# Binding the strand edge and basic flank of a PaaI family thioesterase

A surface that combines exposed backbone, nonpolar side chains and positive charge poses a mixed chemical problem. Backbone groups need well-aligned hydrogen bonds, nonpolar groups need a matching shape, and arginines and lysines need partners that compensate for displaced water. The target here, a PaaI family thioesterase from Gammaproteobacteria, presents all of these to a 73-residue minibinder. The structures and effects on binding described below are a prediction model's presumably reasonable guesses, and none has been measured.

Target sequence: MAIQDHYDPDFQVCYGCGARNDKGLHLKSYIDGDRVVAEYLPQAHEMGVPGVAYGGLIASLIDCHGIATGAAHFLAEYSGHPPRCVTASLHVEYRAPTPIDGTPMTLTARVTDSSARKAVVEVQVYAGGTLTAEGRVVAVRYRG

Starting binder: GTVVISAMTEEDIDRLDELMDKFPNDPEIDKDFDDFMDAYFKGEPEKAPAFSKSDDADVRELRRLMEKMMANQ

The binder's N-terminal strand pairs with the target strand running from Leu90 to Tyr94. Its first helix lies beside the target's Lys118, its second runs past Arg117, Tyr142 and Arg143, and its third reaches Val86 and Ala88. Each design makes substitutions in the reference, the best binder so far, and is compared with it.

## Acidic side chains and target arginines

E10L+D34E scores below the starting reference. In helix 1, Glu10 forms a salt bridge with the target's Arg136, whereas Leu10 finds no lasting partner. In helix 2, Asp34 pairs with the target's Arg117 and Arg143. The longer Glu34 gives up these salt bridges, though it still hydrogen-bonds to the Arg143 backbone and rests against that residue and Tyr142. Either substitution could be responsible.

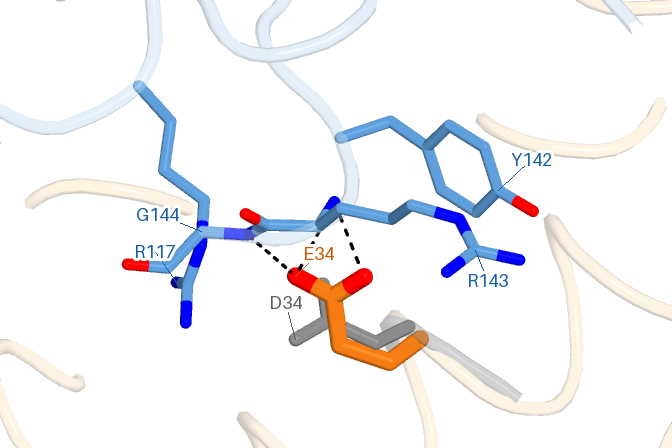
D34E beside the target's Arg117, Tyr142 and Arg143, with the old side chain gray, the new one orange and target residues blue. The close-ups each come from a single predicted structure, whose polar contacts are dashed; the description keeps to bonds found in a majority of the models.

With E10I alone, the design is expected to be a weaker binder. Isoleucine, like leucine, cannot replace the salt bridge to the target's Arg136 and makes no persistent contact. The binder's Asp38 gains packing against the target's Arg143, but the lost charge pair probably matters more.

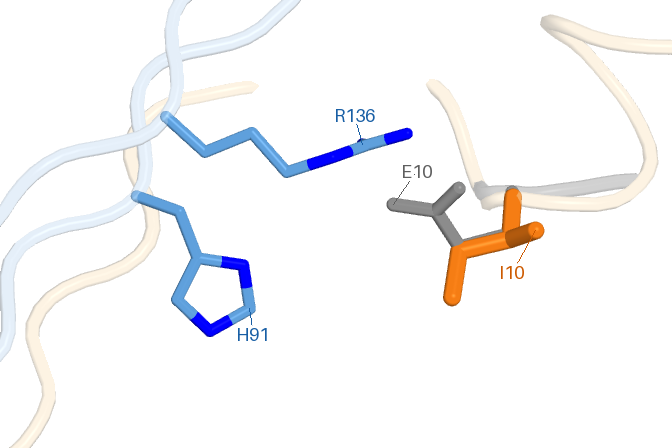
E10I with the target's His91 and Arg136.

D34E by itself scores about level with the reference and is not kept. This time Glu34 retains the salt bridge to the target's Arg117, losing the one to Arg143 while adding contact with Tyr142. Either acid appears to serve, which points to E10L as the likelier liability in the earlier pair.

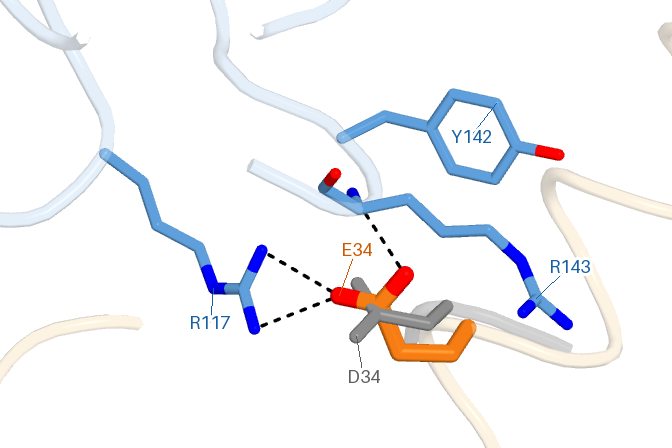
D34E with the target's Arg117, Tyr142 and Arg143.

## The paired strand and helix 2

I5L+D30Q+F41Y leaves the predicted binding essentially unchanged. Leu5 preserves the backbone pairing and packing that Ile5 makes with the target's Leu90. Gln30 turns a salt bridge with the target's Arg117 into a hydrogen bond. Tyr41 stays against the target's Phe11, as Phe41 does, and adds a hydrogen bond to the backbone of the target's Asp10. These exchanges may be individually neutral or may cancel out.

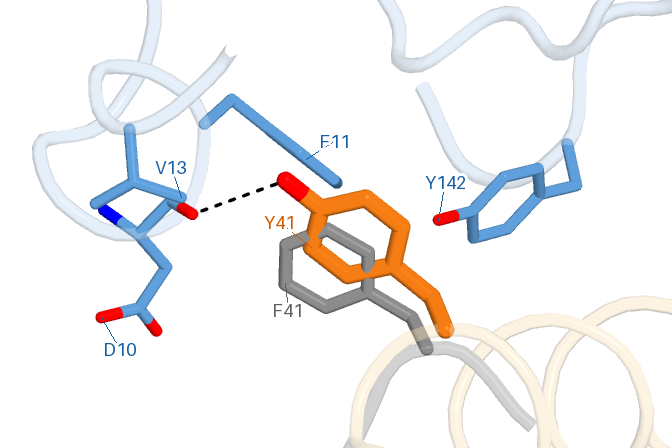
F41Y with the target's Asp10, Phe11, Val13 and Tyr142.

V4T+D30N+F41M scores above the reference. Threonine keeps valine's strand-favoring branched shape, and its hydroxyl hydrogen-bonds to the target's His91, which Val4 only leans on. Asn30 replaces the salt bridge to the target's Arg117 with a hydrogen bond. Flexible Met41 leaves the target's Phe11 for Val86 and Tyr142, joining the binder's Met37 on that nonpolar patch. Meanwhile, the binder's Asp34 trades its salt bridge with Arg143 for a hydrogen bond from its own backbone. The credit cannot be divided, and all three substitutions enter the new reference.

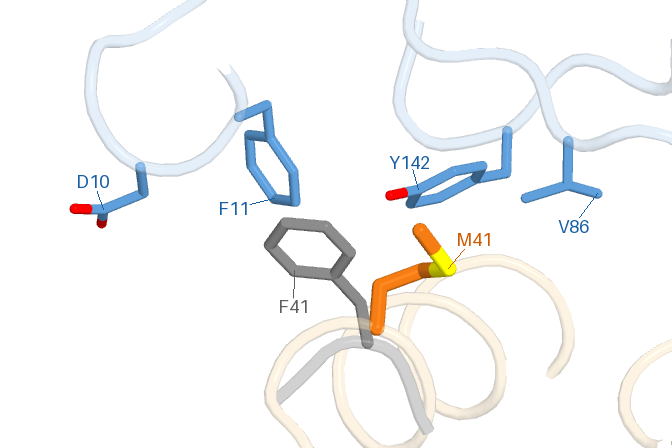
F41M with the target's Asp10, Phe11, Val86 and Tyr142.

A weaker binder is expected from V3I+D34L. Ile3 reproduces the backbone pairing of Val3 with the target's Val92 and its packing on Tyr94. Leu34, however, only touches the target's Tyr142, abandoning aspartate's polar bonds to Arg117 and Arg143. The binder's Asp35 and Asp38 also lose salt bridges, to Arg143 and Arg84 respectively. Despite new contacts from helix 1, the disrupted polar network seems the likelier cause.

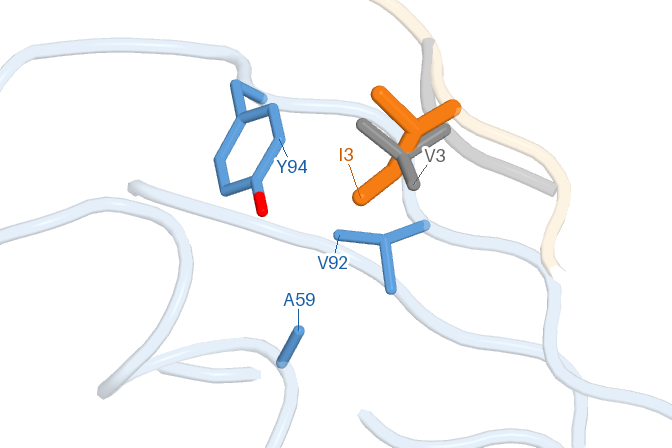
V3I with the target's Ala59, Val92 and Tyr94.

T4N scores below the reference. The hydrogen bond from Thr4 to the target's His91 disappears, and Asn4 merely grazes Leu90. The binder's neighboring Ile5 also stops packing against Leu90. Polarity alone is evidently insufficient, perhaps because asparagine favors strand geometry less than threonine or valine does.

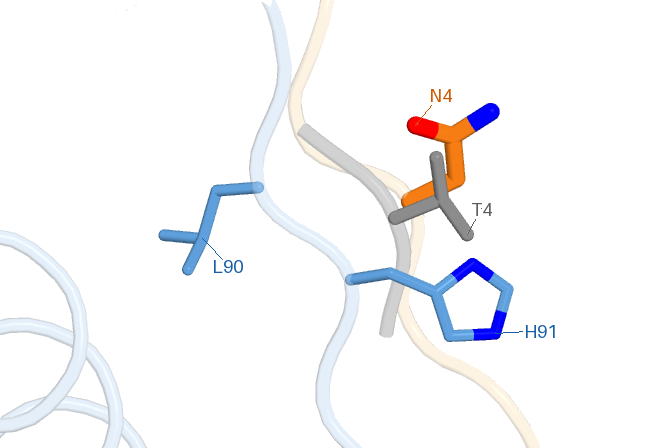
T4N with the target's Leu90 and His91.

S6W is also expected to be a weaker binder. Just beyond the binder's strand, Ser6 hydrogen-bonds to the backbone of the target's Ala88 and sits against Ser89. Trp6 holds neither contact, suggesting that a bulky ring is a poor replacement for a small hydroxyl so close to the target's main chain.

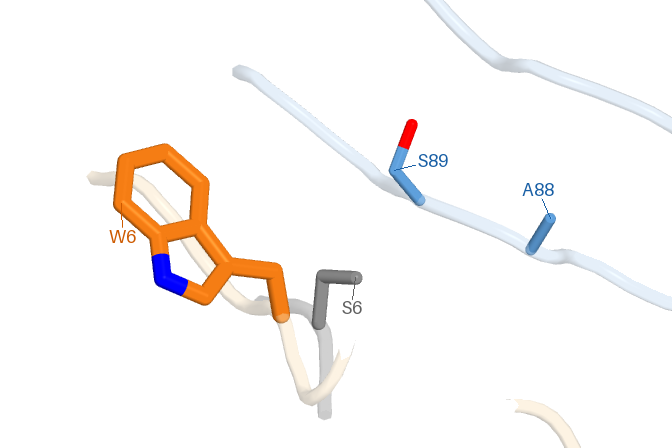
S6W with the target's Ala88 and Ser89.

## Nonpolar contacts and peripheral positions

The I5F+F33Y design scores below the reference. Its binding pose shifts: Phe5 loses the hold that Ile5 has on the target's Leu90, and the binder's Gly1 and Val3 no longer pair with Tyr94 and Val92. Tyr33 keeps phenylalanine's packing on the target's Arg117 and Tyr142 and adds a hydrogen bond to the Arg141 backbone. The unpaired strand suggests that a ring fits poorly at position 5, although neither substitution is tested alone.

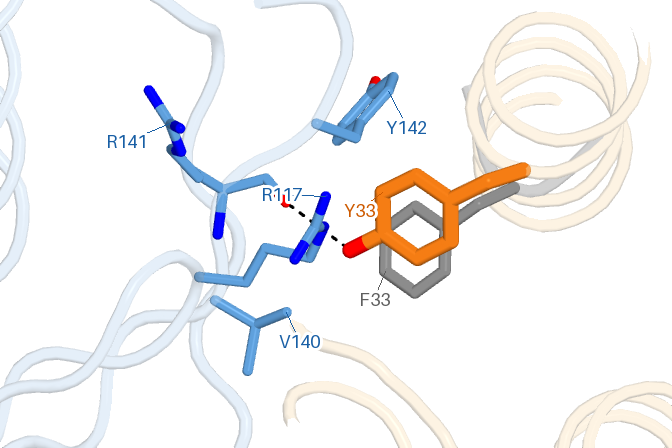
F33Y with the target's Arg117, Val140, Arg141 and Tyr142.

E10R+F33Y+M37R is expected to be a far weaker binder. No reliable placement on the target emerges, so only the original contacts can guide an explanation. Arg10 reverses a charge that pairs with the target's Arg136, and Arg37 puts a charge where methionine covers Val86 and Tyr142. Both add positive charge facing a basic surface, a plausible penalty, while the part played by Tyr33 remains unknown.

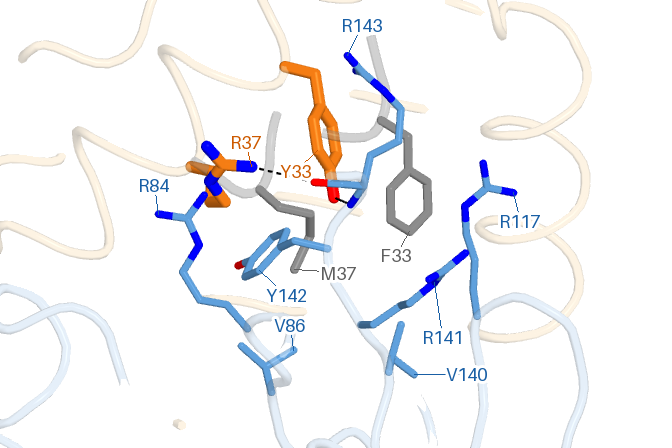
M37R and F33Y with target residues including Arg84, Val86, Arg117, Tyr142 and Arg143.

K47A makes no appreciable difference to the score and is not retained. This binder loop position has no lasting contact with the target as either lysine or alanine, so its charge seems to matter little.

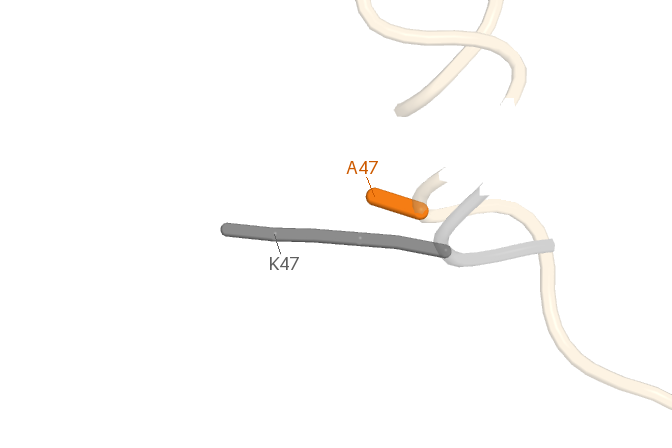
K47A, with no target residue near enough to be drawn.

M69Y scores far below the reference. Met69, in helix 3, lies across the target's Val86, Ala88 and Val140, and with tyrosine there the complex can no longer be modelled with confidence. A flexible methionine can follow the contours of these small nonpolar residues, whereas a rigid ring tipped with a hydroxyl probably cannot.

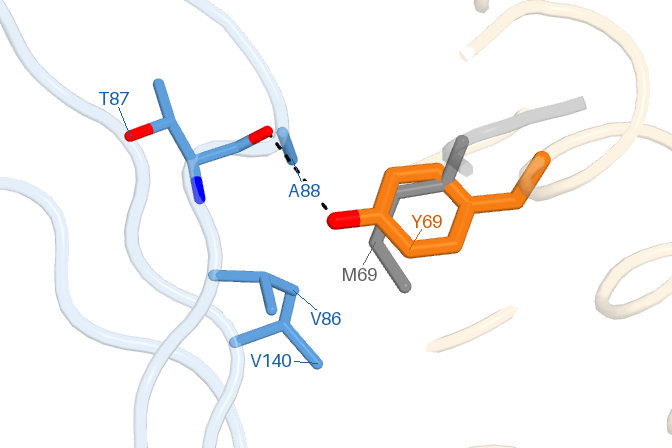
M69Y with the target's Val86, Thr87, Ala88 and Val140.

T2S+D21N is expected to be a stronger binder. In the reference, Thr2 rests on the target's His91. Ser2 lies against Glu93 instead, and the binder's Val3 gains a backbone hydrogen bond to His91 and packing on Val92. At the end of helix 1, Asn21 keeps the hydrogen bond that Asp21 makes to the backbone of the target's Ala116. A better-seated strand is one possible explanation, but the substitutions are not separated, and both pass into the new reference.

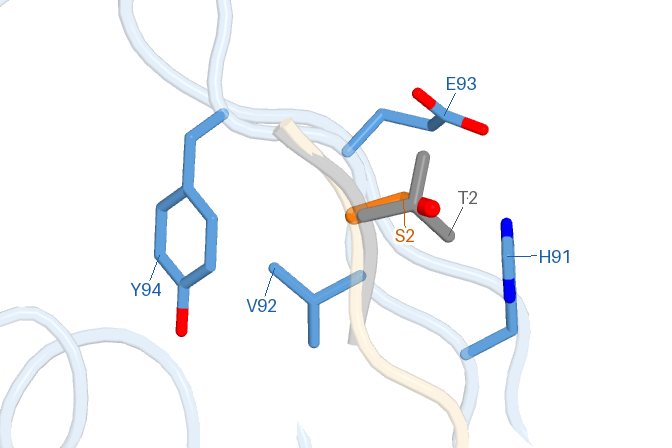
T2S with the target's His91, Val92, Glu93 and Tyr94.

N25D scores much the same as the reference, which stays in place. Neither side chain engages the target steadily from this binder loop. An extra negative charge apparently offers little without a partner, even against a basic site.

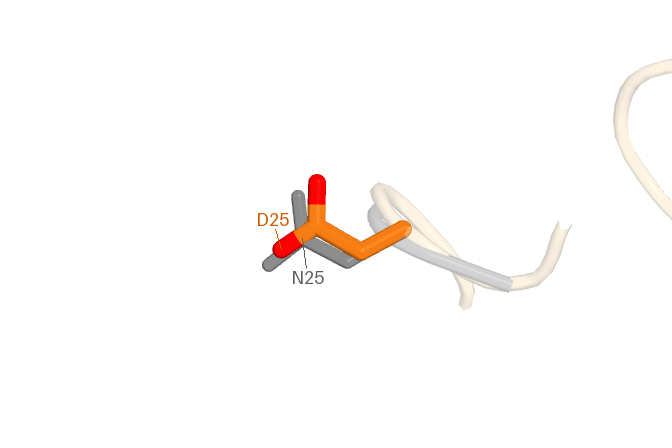
N25D, with no target residue near enough to be drawn.

## Side-chain size across the strand, helices and loops

S6G+M69V scores below the reference. Gly6 has no hydroxyl to offer the backbone of the target's Ala88 and loses contact with Ser89 too. Val69 still reaches Ala88, but not the Val86 and Val140 that methionine covers. The binder's Ile13 gains contact with the target's Val138, while Asn21 loses its bond to Ala116. Either shortened side chain could account for the decline.

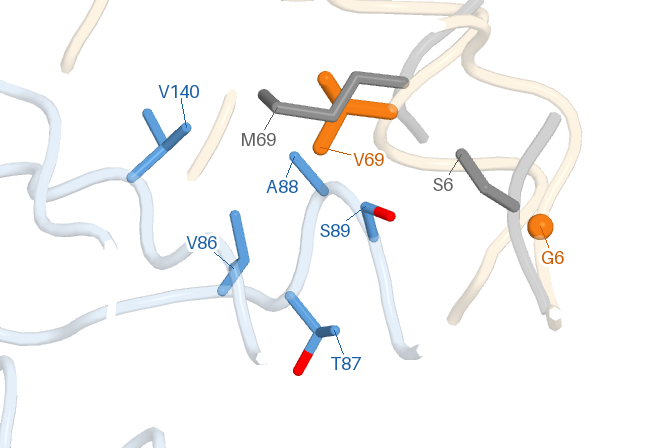
M69V and S6G with the target's Val86, Thr87, Ala88, Ser89 and Val140.

Combining D34Q+D35W+M41V gives what is expected to be a weaker binder. Gln34 only brushes the target's Tyr142 and Arg143, without aspartate's salt bridge to Arg117. Trp35 forfeits a salt bridge to Arg143 and finds no substitute, and the binder's Asp38 loses its pairing with Arg84. Val41 keeps contact with the target's Tyr142 but exchanges Val86 for Phe11. As with Leu34, a neutral residue at position 34 accompanies a wider loss of charge pairs, though its own share is uncertain.

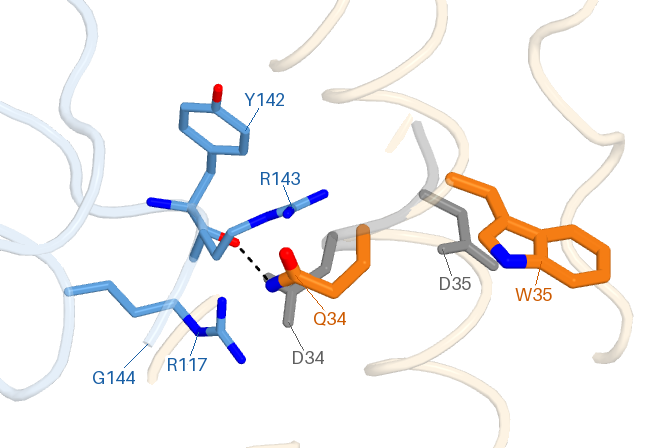
D34Q and D35W with the target's Arg117, Tyr142, Arg143 and Gly144.

I5V+E44Q scores on a par with the reference and is not carried forward. Val5 maintains isoleucine's backbone pairing and packing with the target's Leu90, while binder loop position 44 makes no steady contact before or after. Together with the Leu5 design, this suggests that position 5 accepts aliphatic side chains of several shapes.

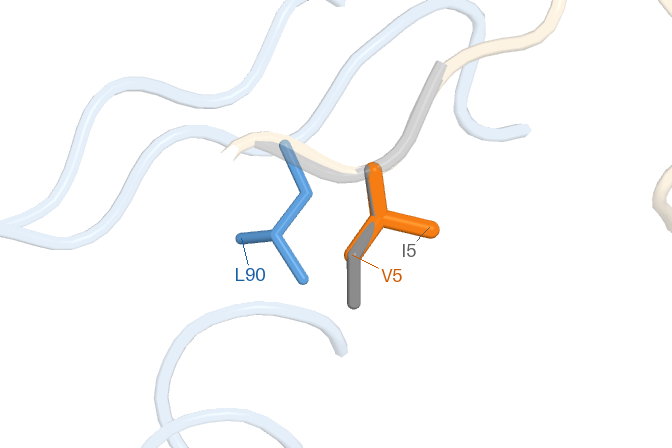
I5V with the target's Leu90.

P24A scores above the reference and is adopted. Pro24 has no persistent target contact, and Ala24 makes only a glancing one with the target's Ala116. The contacts do not explain the gain, though removing proline's ring may let the binder loop settle differently.

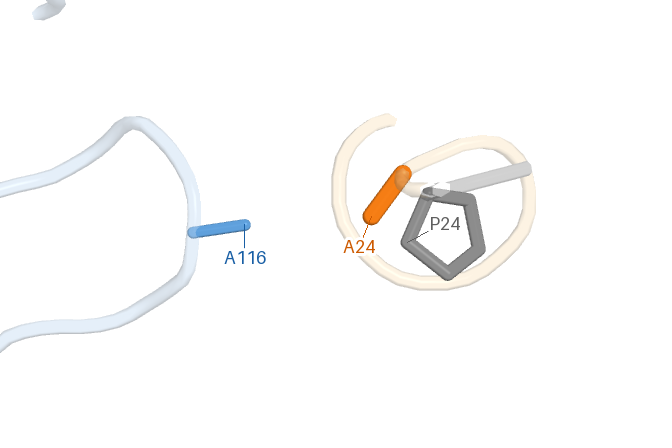
P24A with the target's Ala116.

## The assembled interface

The best design overall carries T2S+V4T+D21N+P24A+D30N+F41M. It has a confidently modelled interface and is expected to be a far stronger binder than the starting design.

Final binder: GSVTISAMTEEDIDRLDELMNKFANDPEINKDFDDFMDAYMKGEPEKAPAFSKSDDADVRELRRLMEKMMANQ

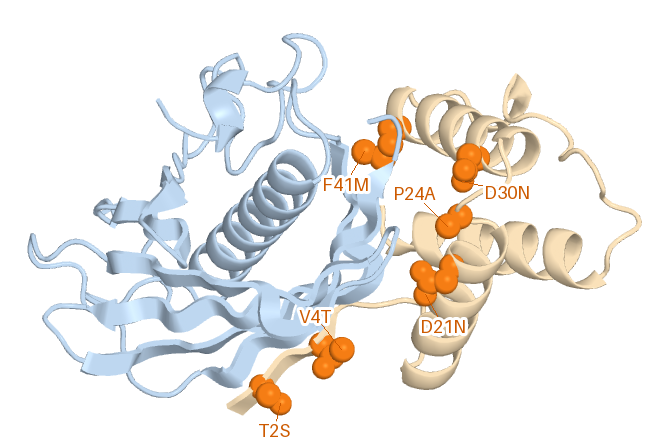
The final complex, with the target pale blue, the binder pale orange and side chains that differ from the start shown as orange spheres.

The predictions favor a binder strand whose residues 1, 3 and 5 pair with the target's Tyr94, Val92 and Leu90. They favor threonine over asparagine at position 4, facing His91, an aliphatic residue at 5, and serine at 6 to meet the Ala88 backbone. Bulky aromatics at 5 and 6 appear best avoided.

On the target's nonpolar patch of Val86, Ala88, Val140 and Tyr142, the favored design places methionines at 20, 37, 41 and 69, with Phe33 alongside. The evidence is clearest at 69, where tyrosine is strongly disfavored.

Around the target's Arg84, Arg117 and Arg143, the predictions favor acids at binder positions 34, 35 and 38, although a neutral amide serves at 30. Asp17 pairs with the target's Lys118. Glutamate is preferred to a hydrophobic residue at 10, even though its salt bridge to Arg136 is not among the final contacts. Designs that neutralize the acidic cluster or face this flank with arginines fare worse, and charge changes in loops that do not touch the target make little predicted difference.